# A nanobody interface on glutamate formimidoyltransferase

This site on glutamate formimidoyltransferase poses a problem of mixed chemistry. Its strands expose hydrophobic side chains, which favor burial, beside amides, hydroxyls and charges, which need water or a hydrogen-bonding partner. A binder has to accommodate both within a small area.

Target sequence: MPLVAYNVNLSTNNLQIATDIAKKVRYISGGFRFVKALGIELEDRGIVQVSMNLTDYSKTSIYRVFETIKMEAERYGVQVVGSEIVGLVPLKAIVDTADYYLRLENFSIDQVLETRI

Starting nanobody (VHH): QVQLVESGGGLVRPGGSLRLSCAASGSTYGIYFMGWYRQAPGKQRELVARITNSGSTKYADSVKGRFTISRDNAKNAVYLQMNSLKPEDTAVYYCNAKNPMEEDYDYWGQGTQVTVSS

None of these binders was made or assayed, and all structures and binding effects are predictions. Residues are numbered sequentially along each chain, without an antibody numbering scheme.

In the starting design, the binder's CDR1 loop met target Leu3, Ile40, Gln49 and Ser51. CDR2 stretched from target Val86 to the helical residues Glu43 and Asp44, and CDR3 lay against target Lys36, Leu38 and their neighbors. A script chose the swaps, all in the binder, and each mutant was built from and compared with the running best.

## CDR1 and CDR2 against the strands

Arg50Trp/Ser54Ala, within CDR2, was predicted to disfavor binding. Arg50 had hydrogen-bonded to the backbone of target Glu41, and Ser54 to target Glu84. The mutant could not be placed reliably on the target. Lost polar contacts or the bulk of tryptophan may have been responsible, and the starting design was retained.

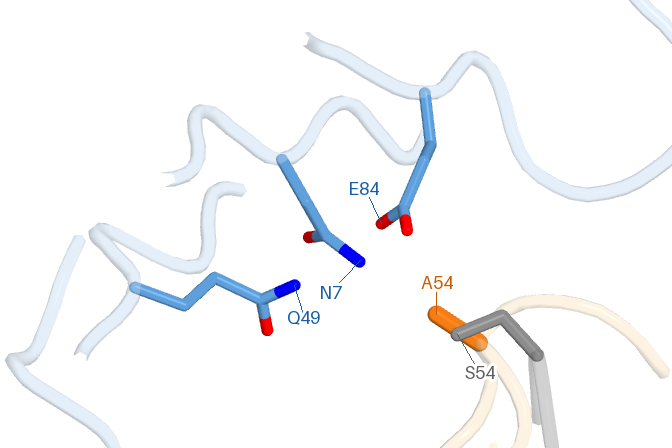
Ser54Ala near target Asn7, Gln49 and Glu84, with the old side chain in gray, the new one in orange and target residues in blue. Here and below, any dashes link polar atoms that lie close in one sampled model; the text goes by what most predictions agree on, which may be fewer bonds.

For Tyr32Gly/Phe33Met in CDR1, the predicted change in binding was a decrease. Tyr32 had hydrogen-bonded to target Gln49 and Ser51, while Phe33 rested on target Ile40. With both rings gone, no dependable pose emerged, perhaps because too little packing surface remained. The pair was discarded.

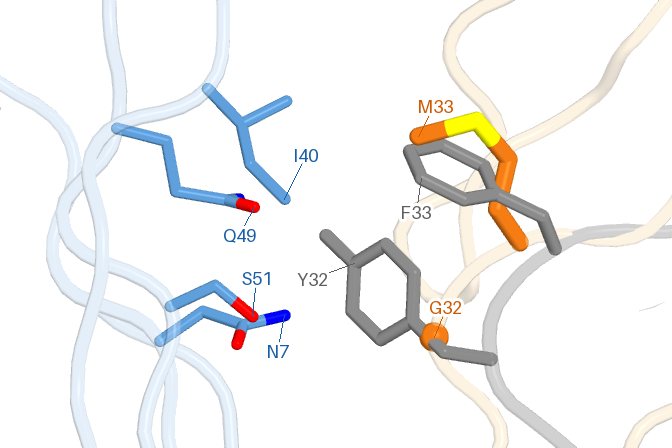
Tyr32Gly/Phe33Met with target Asn7, Ile40, Gln49 and Ser51.

Per the model, Tyr32Thr probably enhanced recognition of the target. Threonine gave up the tyrosine's hydrogen bonds and only grazed target Ile40 and Ser51, while binder Met101 gained contact with target Ala37. Those bonds were therefore dispensable, and a smaller side chain may have let the loops settle more closely. This mutant became the running best.

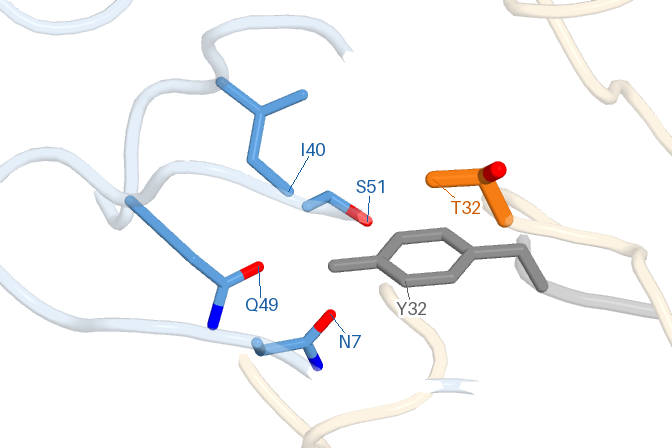
Tyr32Thr with target Asn7, Ile40, Gln49 and Ser51.

With Thr32Ile/Glu103Asp, predicted binding went up. Where threonine had made glancing contact, Ile32 packed against target Leu38, Ile40 and Ser51. Binder Tyr29 shifted from target Leu3 to Val86 and Gly87, and the backbone of binder Gly30 gained a hydrogen bond to target Asn53, although Arg50 lost its bond to the target backbone. Position 103 in CDR3 had no stable contact in either form, so hydrophobic packing by Ile32 was the likelier cause, though it was not isolated. Both swaps were carried forward.

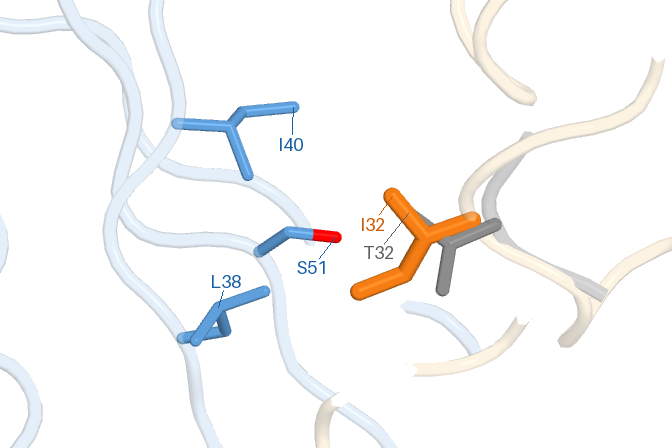
Thr32Ile with target Leu38, Ile40 and Ser51.

## CDR2 beside target Asn7 and Val86

Asn53Thr/Lys58Asn, in CDR2, was predicted to disfavor binding strongly. Like the asparagine it replaced, Thr53 hydrogen-bonded to target Asn7 and lay against Val86. Asn58 traded the lysine's packing on target Glu43 for a hydrogen bond. These local changes hardly explained the loss, but binder Tyr29 and Gly30 also shed their recently gained contacts, suggesting a displaced CDR1. The mutant was dropped.

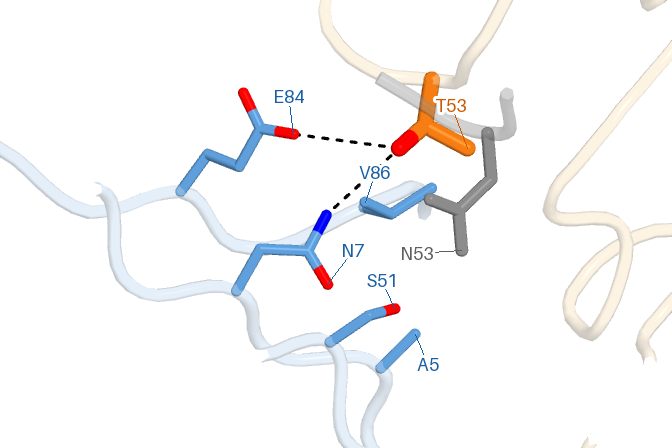
Asn53Thr with target Ala5, Asn7, Ser51, Glu84 and Val86.

The computed effect of Thr52Leu/Asn53Leu was a large decrease in binding. Binder Thr52 had packed against target Ile40, next to the bond between binder Asn53 and target Asn7. The mutant's position on the target was uncertain. Leucine could not supply that hydrogen bond, and the added bulk may have crowded the loop. Neither swap was kept.

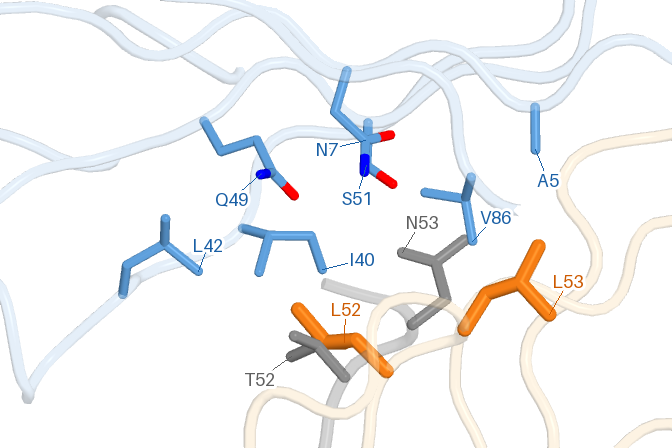
Thr52Leu/Asn53Leu with target Asn7, Ile40, Val86 and nearby residues.

According to the model, Asn53Glu/Gly55Ala probably impaired recognition severely. Binder Gly55 had only brushed target Asp44, and the mutant yielded no trustworthy pose. Glutamate may have put a longer, charged group where a small amide had suited target Asn7 and Val86, or alanine may have strained the CDR2 turn. The running best stood.

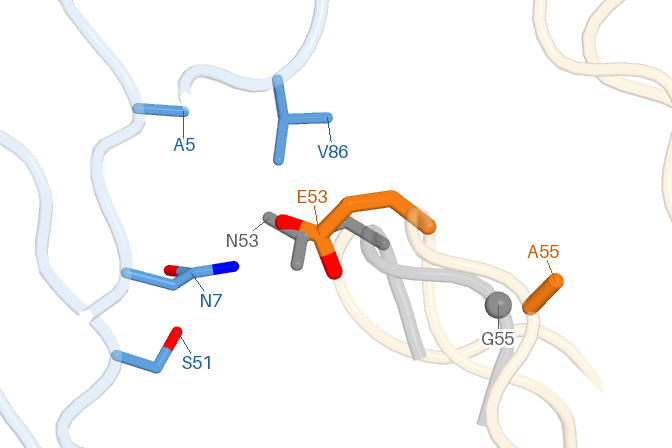
Asn53Glu/Gly55Ala with target Ala5, Asn7, Ser51 and Val86.

## The Val86 patch and its acidic neighbor

With Tyr29Trp in CDR1, predicted binding stayed about the same. Tryptophan covered target Val86 and Gly87 as tyrosine had. This patch apparently accepted a larger ring without rewarding it, and Tyr29 was retained.

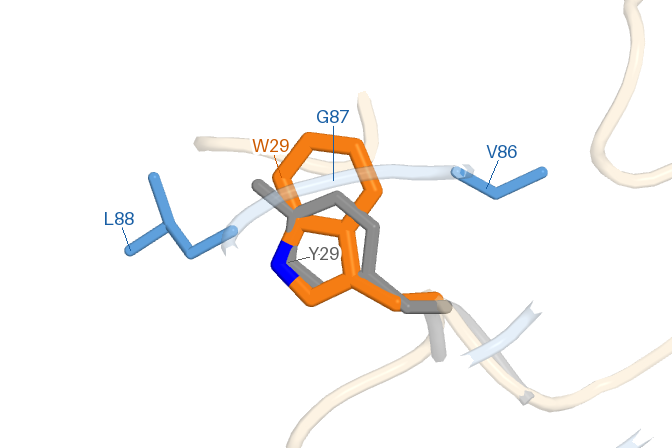
Tyr29Trp with target Val86, Gly87 and Leu88.

Ser54Met, within CDR2, disfavored binding in the prediction. In the running best, the serine hydroxyl had bonded to target Gln49. Methionine instead lay across target Glu84 and Val86, and binder Thr52 lost contact with target Ile40. The new packing seemingly did not compensate for removing a small hydrogen-bonding group from polar surroundings, and the swap was rejected.

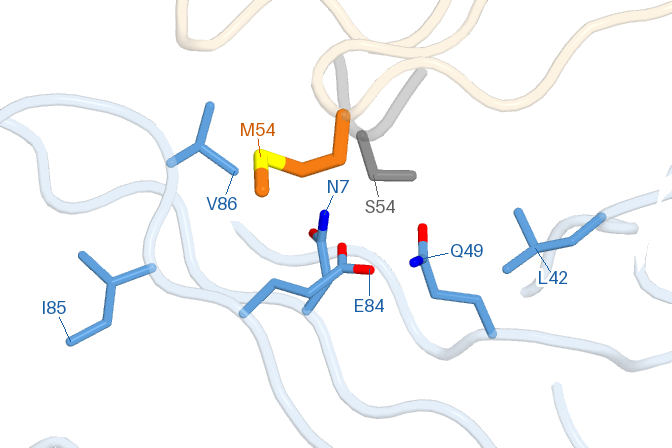
Ser54Met with target Asn7, Gln49, Glu84, Val86 and their neighbors.

For Gly30Pro/Ser56Thr, the modelled change in binding was a decrease. Proline, which lacks a backbone NH, lost the bond from position 30 to target Asn53 and packed against Ala5 and Val86. Thr56 preserved the serine's contacts with target Leu42 and Asp44. Binder Arg50 gained a salt bridge to target Glu43, but Tyr29 moved back to target Leu3 and Ile32 left target Leu38. A rearranged CDR1 was thus the more plausible cause, and neither swap was adopted.

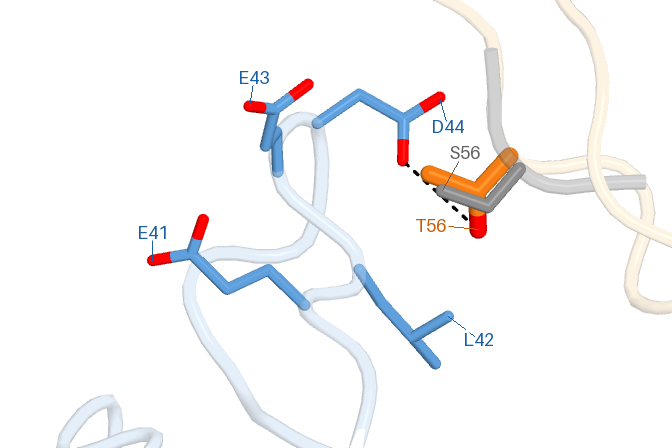
Ser56Thr with target Glu41, Leu42, Glu43 and Asp44.

Per the model, Phe33Tyr/Ser54Asp probably weakened recognition greatly. Asp54 kept the hydrogen bond to target Gln49 but brought a negative charge close to target Glu84. Tyr33 only skimmed target Ile40, which also lost contact with binder Ile32, and binder Tyr29 left the Val86 patch. Repulsion and poorer packing could both have contributed. The mutant was set aside.

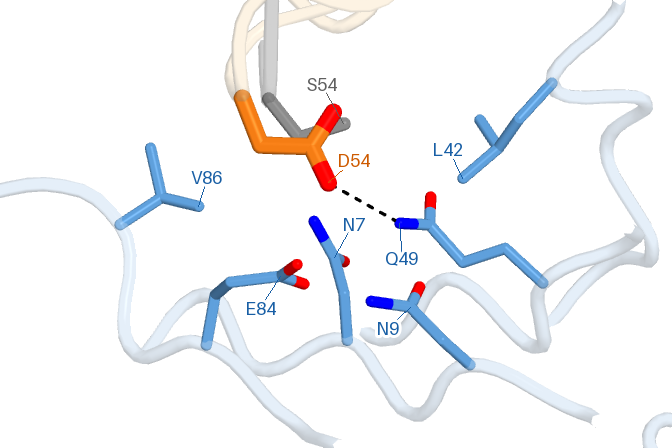
Ser54Asp with target Asn7, Gln49, Glu84 and surrounding residues.

## CDR3 and the helical edge

With Met101Glu/Glu102Asp in CDR3, predicted binding went down. Met101 had spread over target Lys36, Ala37, Leu38, Met52 and Asn53, whereas Glu101 engaged only Lys36, forming a salt bridge. The shorter Asp102 gave up the existing bridge to that lysine and touched target Ile28. In effect, the bridge was relocated while broad packing was lost. CDR1 contacts also loosened, and the pair was discarded despite new polar contacts from CDR2.

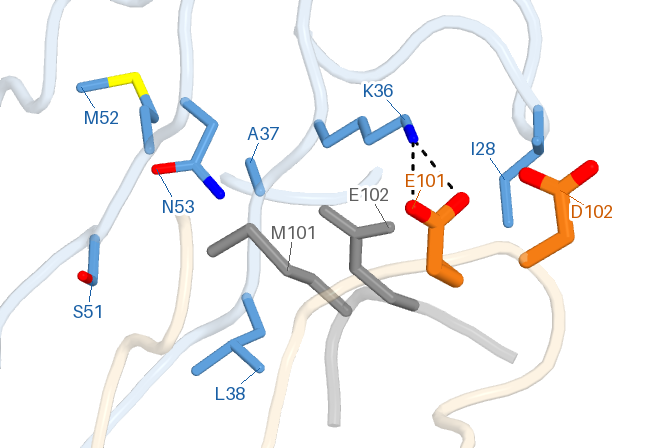
Met101Glu/Glu102Asp with target Ile28, Lys36, Leu38, Met52 and adjacent residues.

Thr57Ser/Lys58His, at the end of CDR2, was predicted to favor binding. Ser57 preserved the backbone hydrogen bond to target Asp44. His58 packed against target Glu43, as lysine had, and also hydrogen-bonded to it, while binder Ser56 gained a bond to the Glu43 backbone. A richer polar network along this acidic edge probably accounted for the gain, although neither swap was tried alone. Both entered the running best.

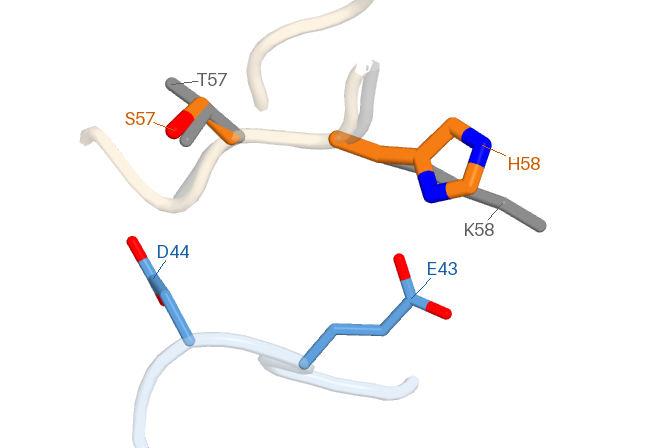
Thr57Ser/Lys58His with target Glu43 and Asp44.

The predicted change for Asn53Val/Pro100Glu was a steep decrease in binding, and no reliable complex was obtained. Valine could not reproduce the hydrogen bond from binder Asn53 to target Asn7. In CDR3, glutamate replaced a rigid proline that had rested on hydrophobic target Leu38. Either swap could have been costly, and both were dropped.

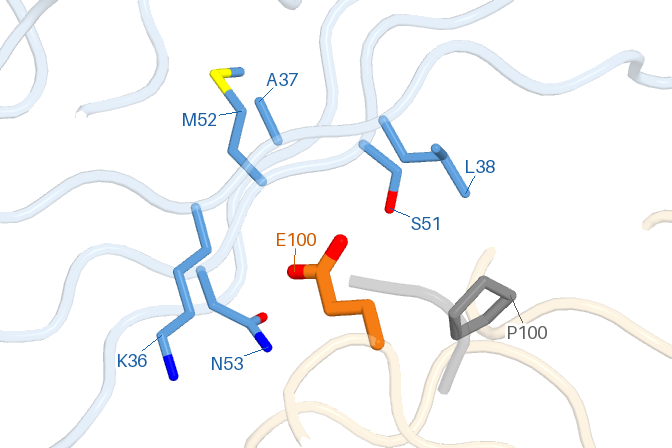
Pro100Glu, with the mutant laid onto the earlier design's pose, near target Lys36, Leu38 and neighboring residues.

## Contacts across the strand surface

In the model, Asn53His probably impaired recognition to a large degree. Histidine kept the contacts with target Asn7 and Val86 and added a hydrogen bond to target Ser51. However, binder Tyr29 slid from Val86 and Gly87 to Leu3, and binder Gly30 lost its bond to target Asn53. As with threonine here, CDR1 contacts suffered while local ones survived, suggesting that the shape of asparagine mattered as well as its polarity. Asparagine was retained.

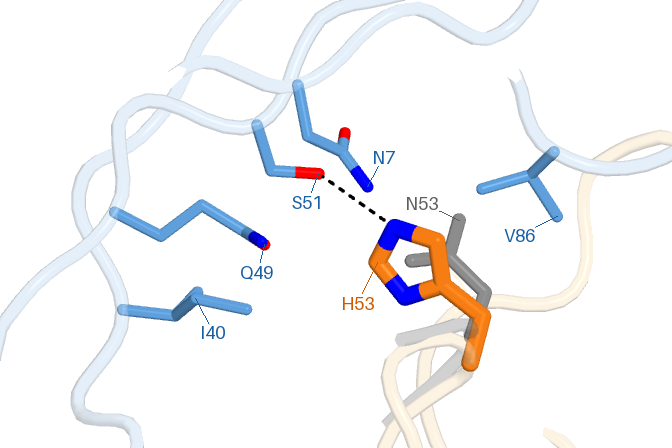
Asn53His with target Asn7, Ile40, Gln49, Ser51 and Val86.

With Thr52Met/Ser57Tyr in CDR2, computed binding fell sharply. Met52 still packed against target Ile40, but Tyr57 merely leaned on target Asp44, without the former backbone hydrogen bond. Binder Tyr29 and Gly30 again lost their contacts. The larger side chains may have shifted the whole binder, and the mutant was rejected.

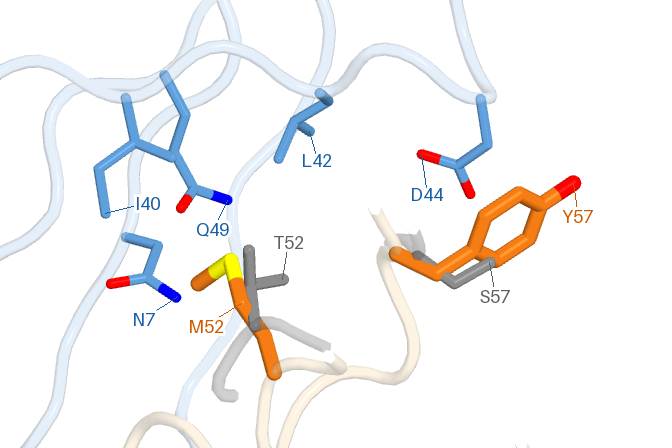
Thr52Met/Ser57Tyr with target Asn7, Ile40, Leu42, Asp44 and Gln49.

Met101Val, within CDR3, was predicted to disfavor binding strongly. Valine touched target Lys36, Ala37 and Leu38 but did not reach Ser51, Met52 or Asn53. Binder Glu102 lost its salt bridge to target Lys36, and binder Ser57 its bond to target Asp44. Taken with the glutamate mutant, this suggested a need for both length and hydrophobicity. Methionine stayed.

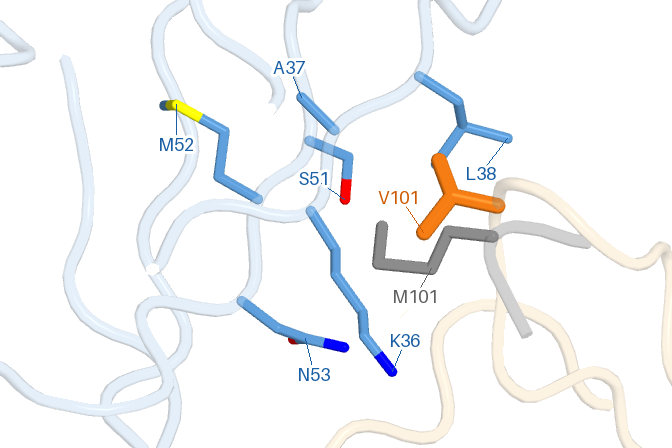
Met101Val with target Lys36, Ala37, Leu38, Ser51, Met52 and Asn53.

For Gly30Asn/Ser54Leu, the predicted change in binding was a large decrease, and the pose was unresolved. By this stage binder Ser54 had been bonding to target Asn7, Gln49 and Glu84, which a leucine side chain could not do. Replacing Gly30 may also have disturbed the backbone that bonded to target Asn53. Neither swap was kept.

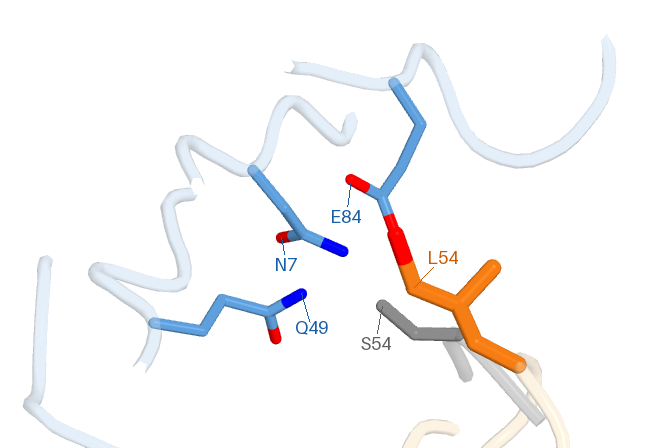
Ser54Leu with target Asn7, Gln49 and Glu84.

Per the model, Tyr29Phe/Gly55Ile probably impaired recognition. Tyr29 had covered target Val86, Gly87 and Leu88, whereas Phe29 lay against Leu3. Ile55, like glycine, scarcely reached target Asp44. Binder Gly30 lost its hydrogen bond, and Ile32 parted from target Leu38 and Ile40. The contacts did not reveal which swap moved CDR1, and the running best was unchanged.

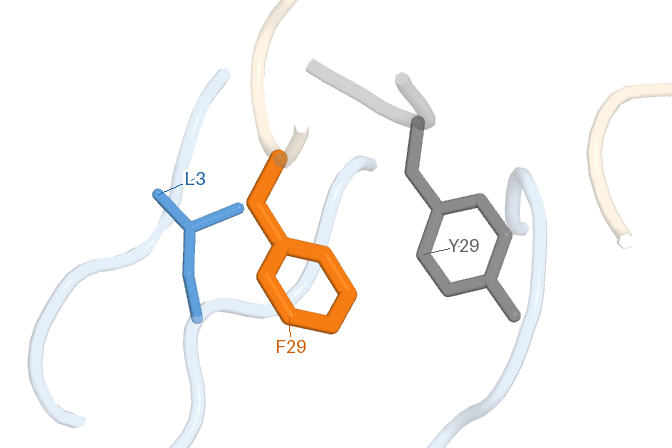
Tyr29Phe beside target Leu3, with the old binder laid onto the new pose.

## The resulting interface

The best design overall carried Tyr32Ile/Thr57Ser/Lys58His/Glu103Asp. It was predicted to bind far better than the starting nanobody, with a confidently modelled interface.

Final sequence: QVQLVESGGGLVRPGGSLRLSCAASGSTYGIIFMGWYRQAPGKQRELVARITNSGSSHYADSVKGRFTISRDNAKNAVYLQMNSLKPEDTAVYYCNAKNPMEDDYDYWGQGTQVTVSS

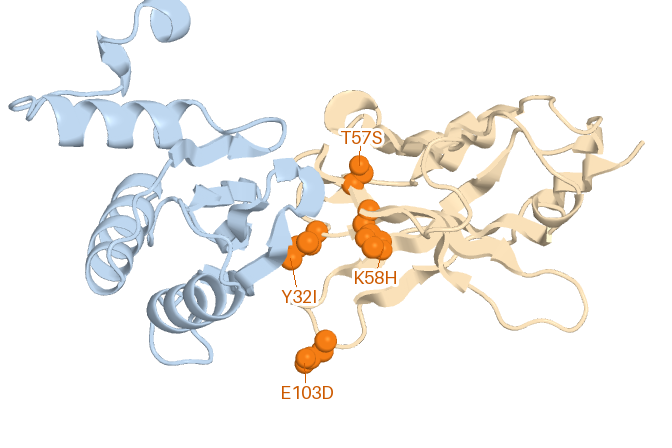
The whole final complex, with the target in pale blue, the binder in pale orange and side chains that differ from the start as orange spheres.

The predictions favored hydrophobic side chains matched in size to the target's strands. On the binder, these were a branched aliphatic residue at 32 and phenylalanine at 33 over target Ile40, proline at 100 on target Leu38, and a long, flexible methionine at 101 spanning target Lys36 to Asn53. Tyrosine or tryptophan at 29 covered the Val86 patch, beside a glycine at 30 whose backbone bonded to target Asn53.

In CDR2, the predictions favored compact polar residues: threonine at 52, asparagine at 53 facing target Asn7, and serine at 54 among target Asn7, Gln49 and Glu84. Ser56, Ser57 and His58 served the acidic edge at target Glu43 and Asp44, while binder Glu102 in CDR3 paired with target Lys36.

The changes to avoid, by these predictions, were replacing binder Asn53, putting bulk or negative charge at 54, and placing a short or charged side chain at 101, although several of these were seen only in paired swaps. New local contacts generally did not pay when CDR1 lost its hold on the strands.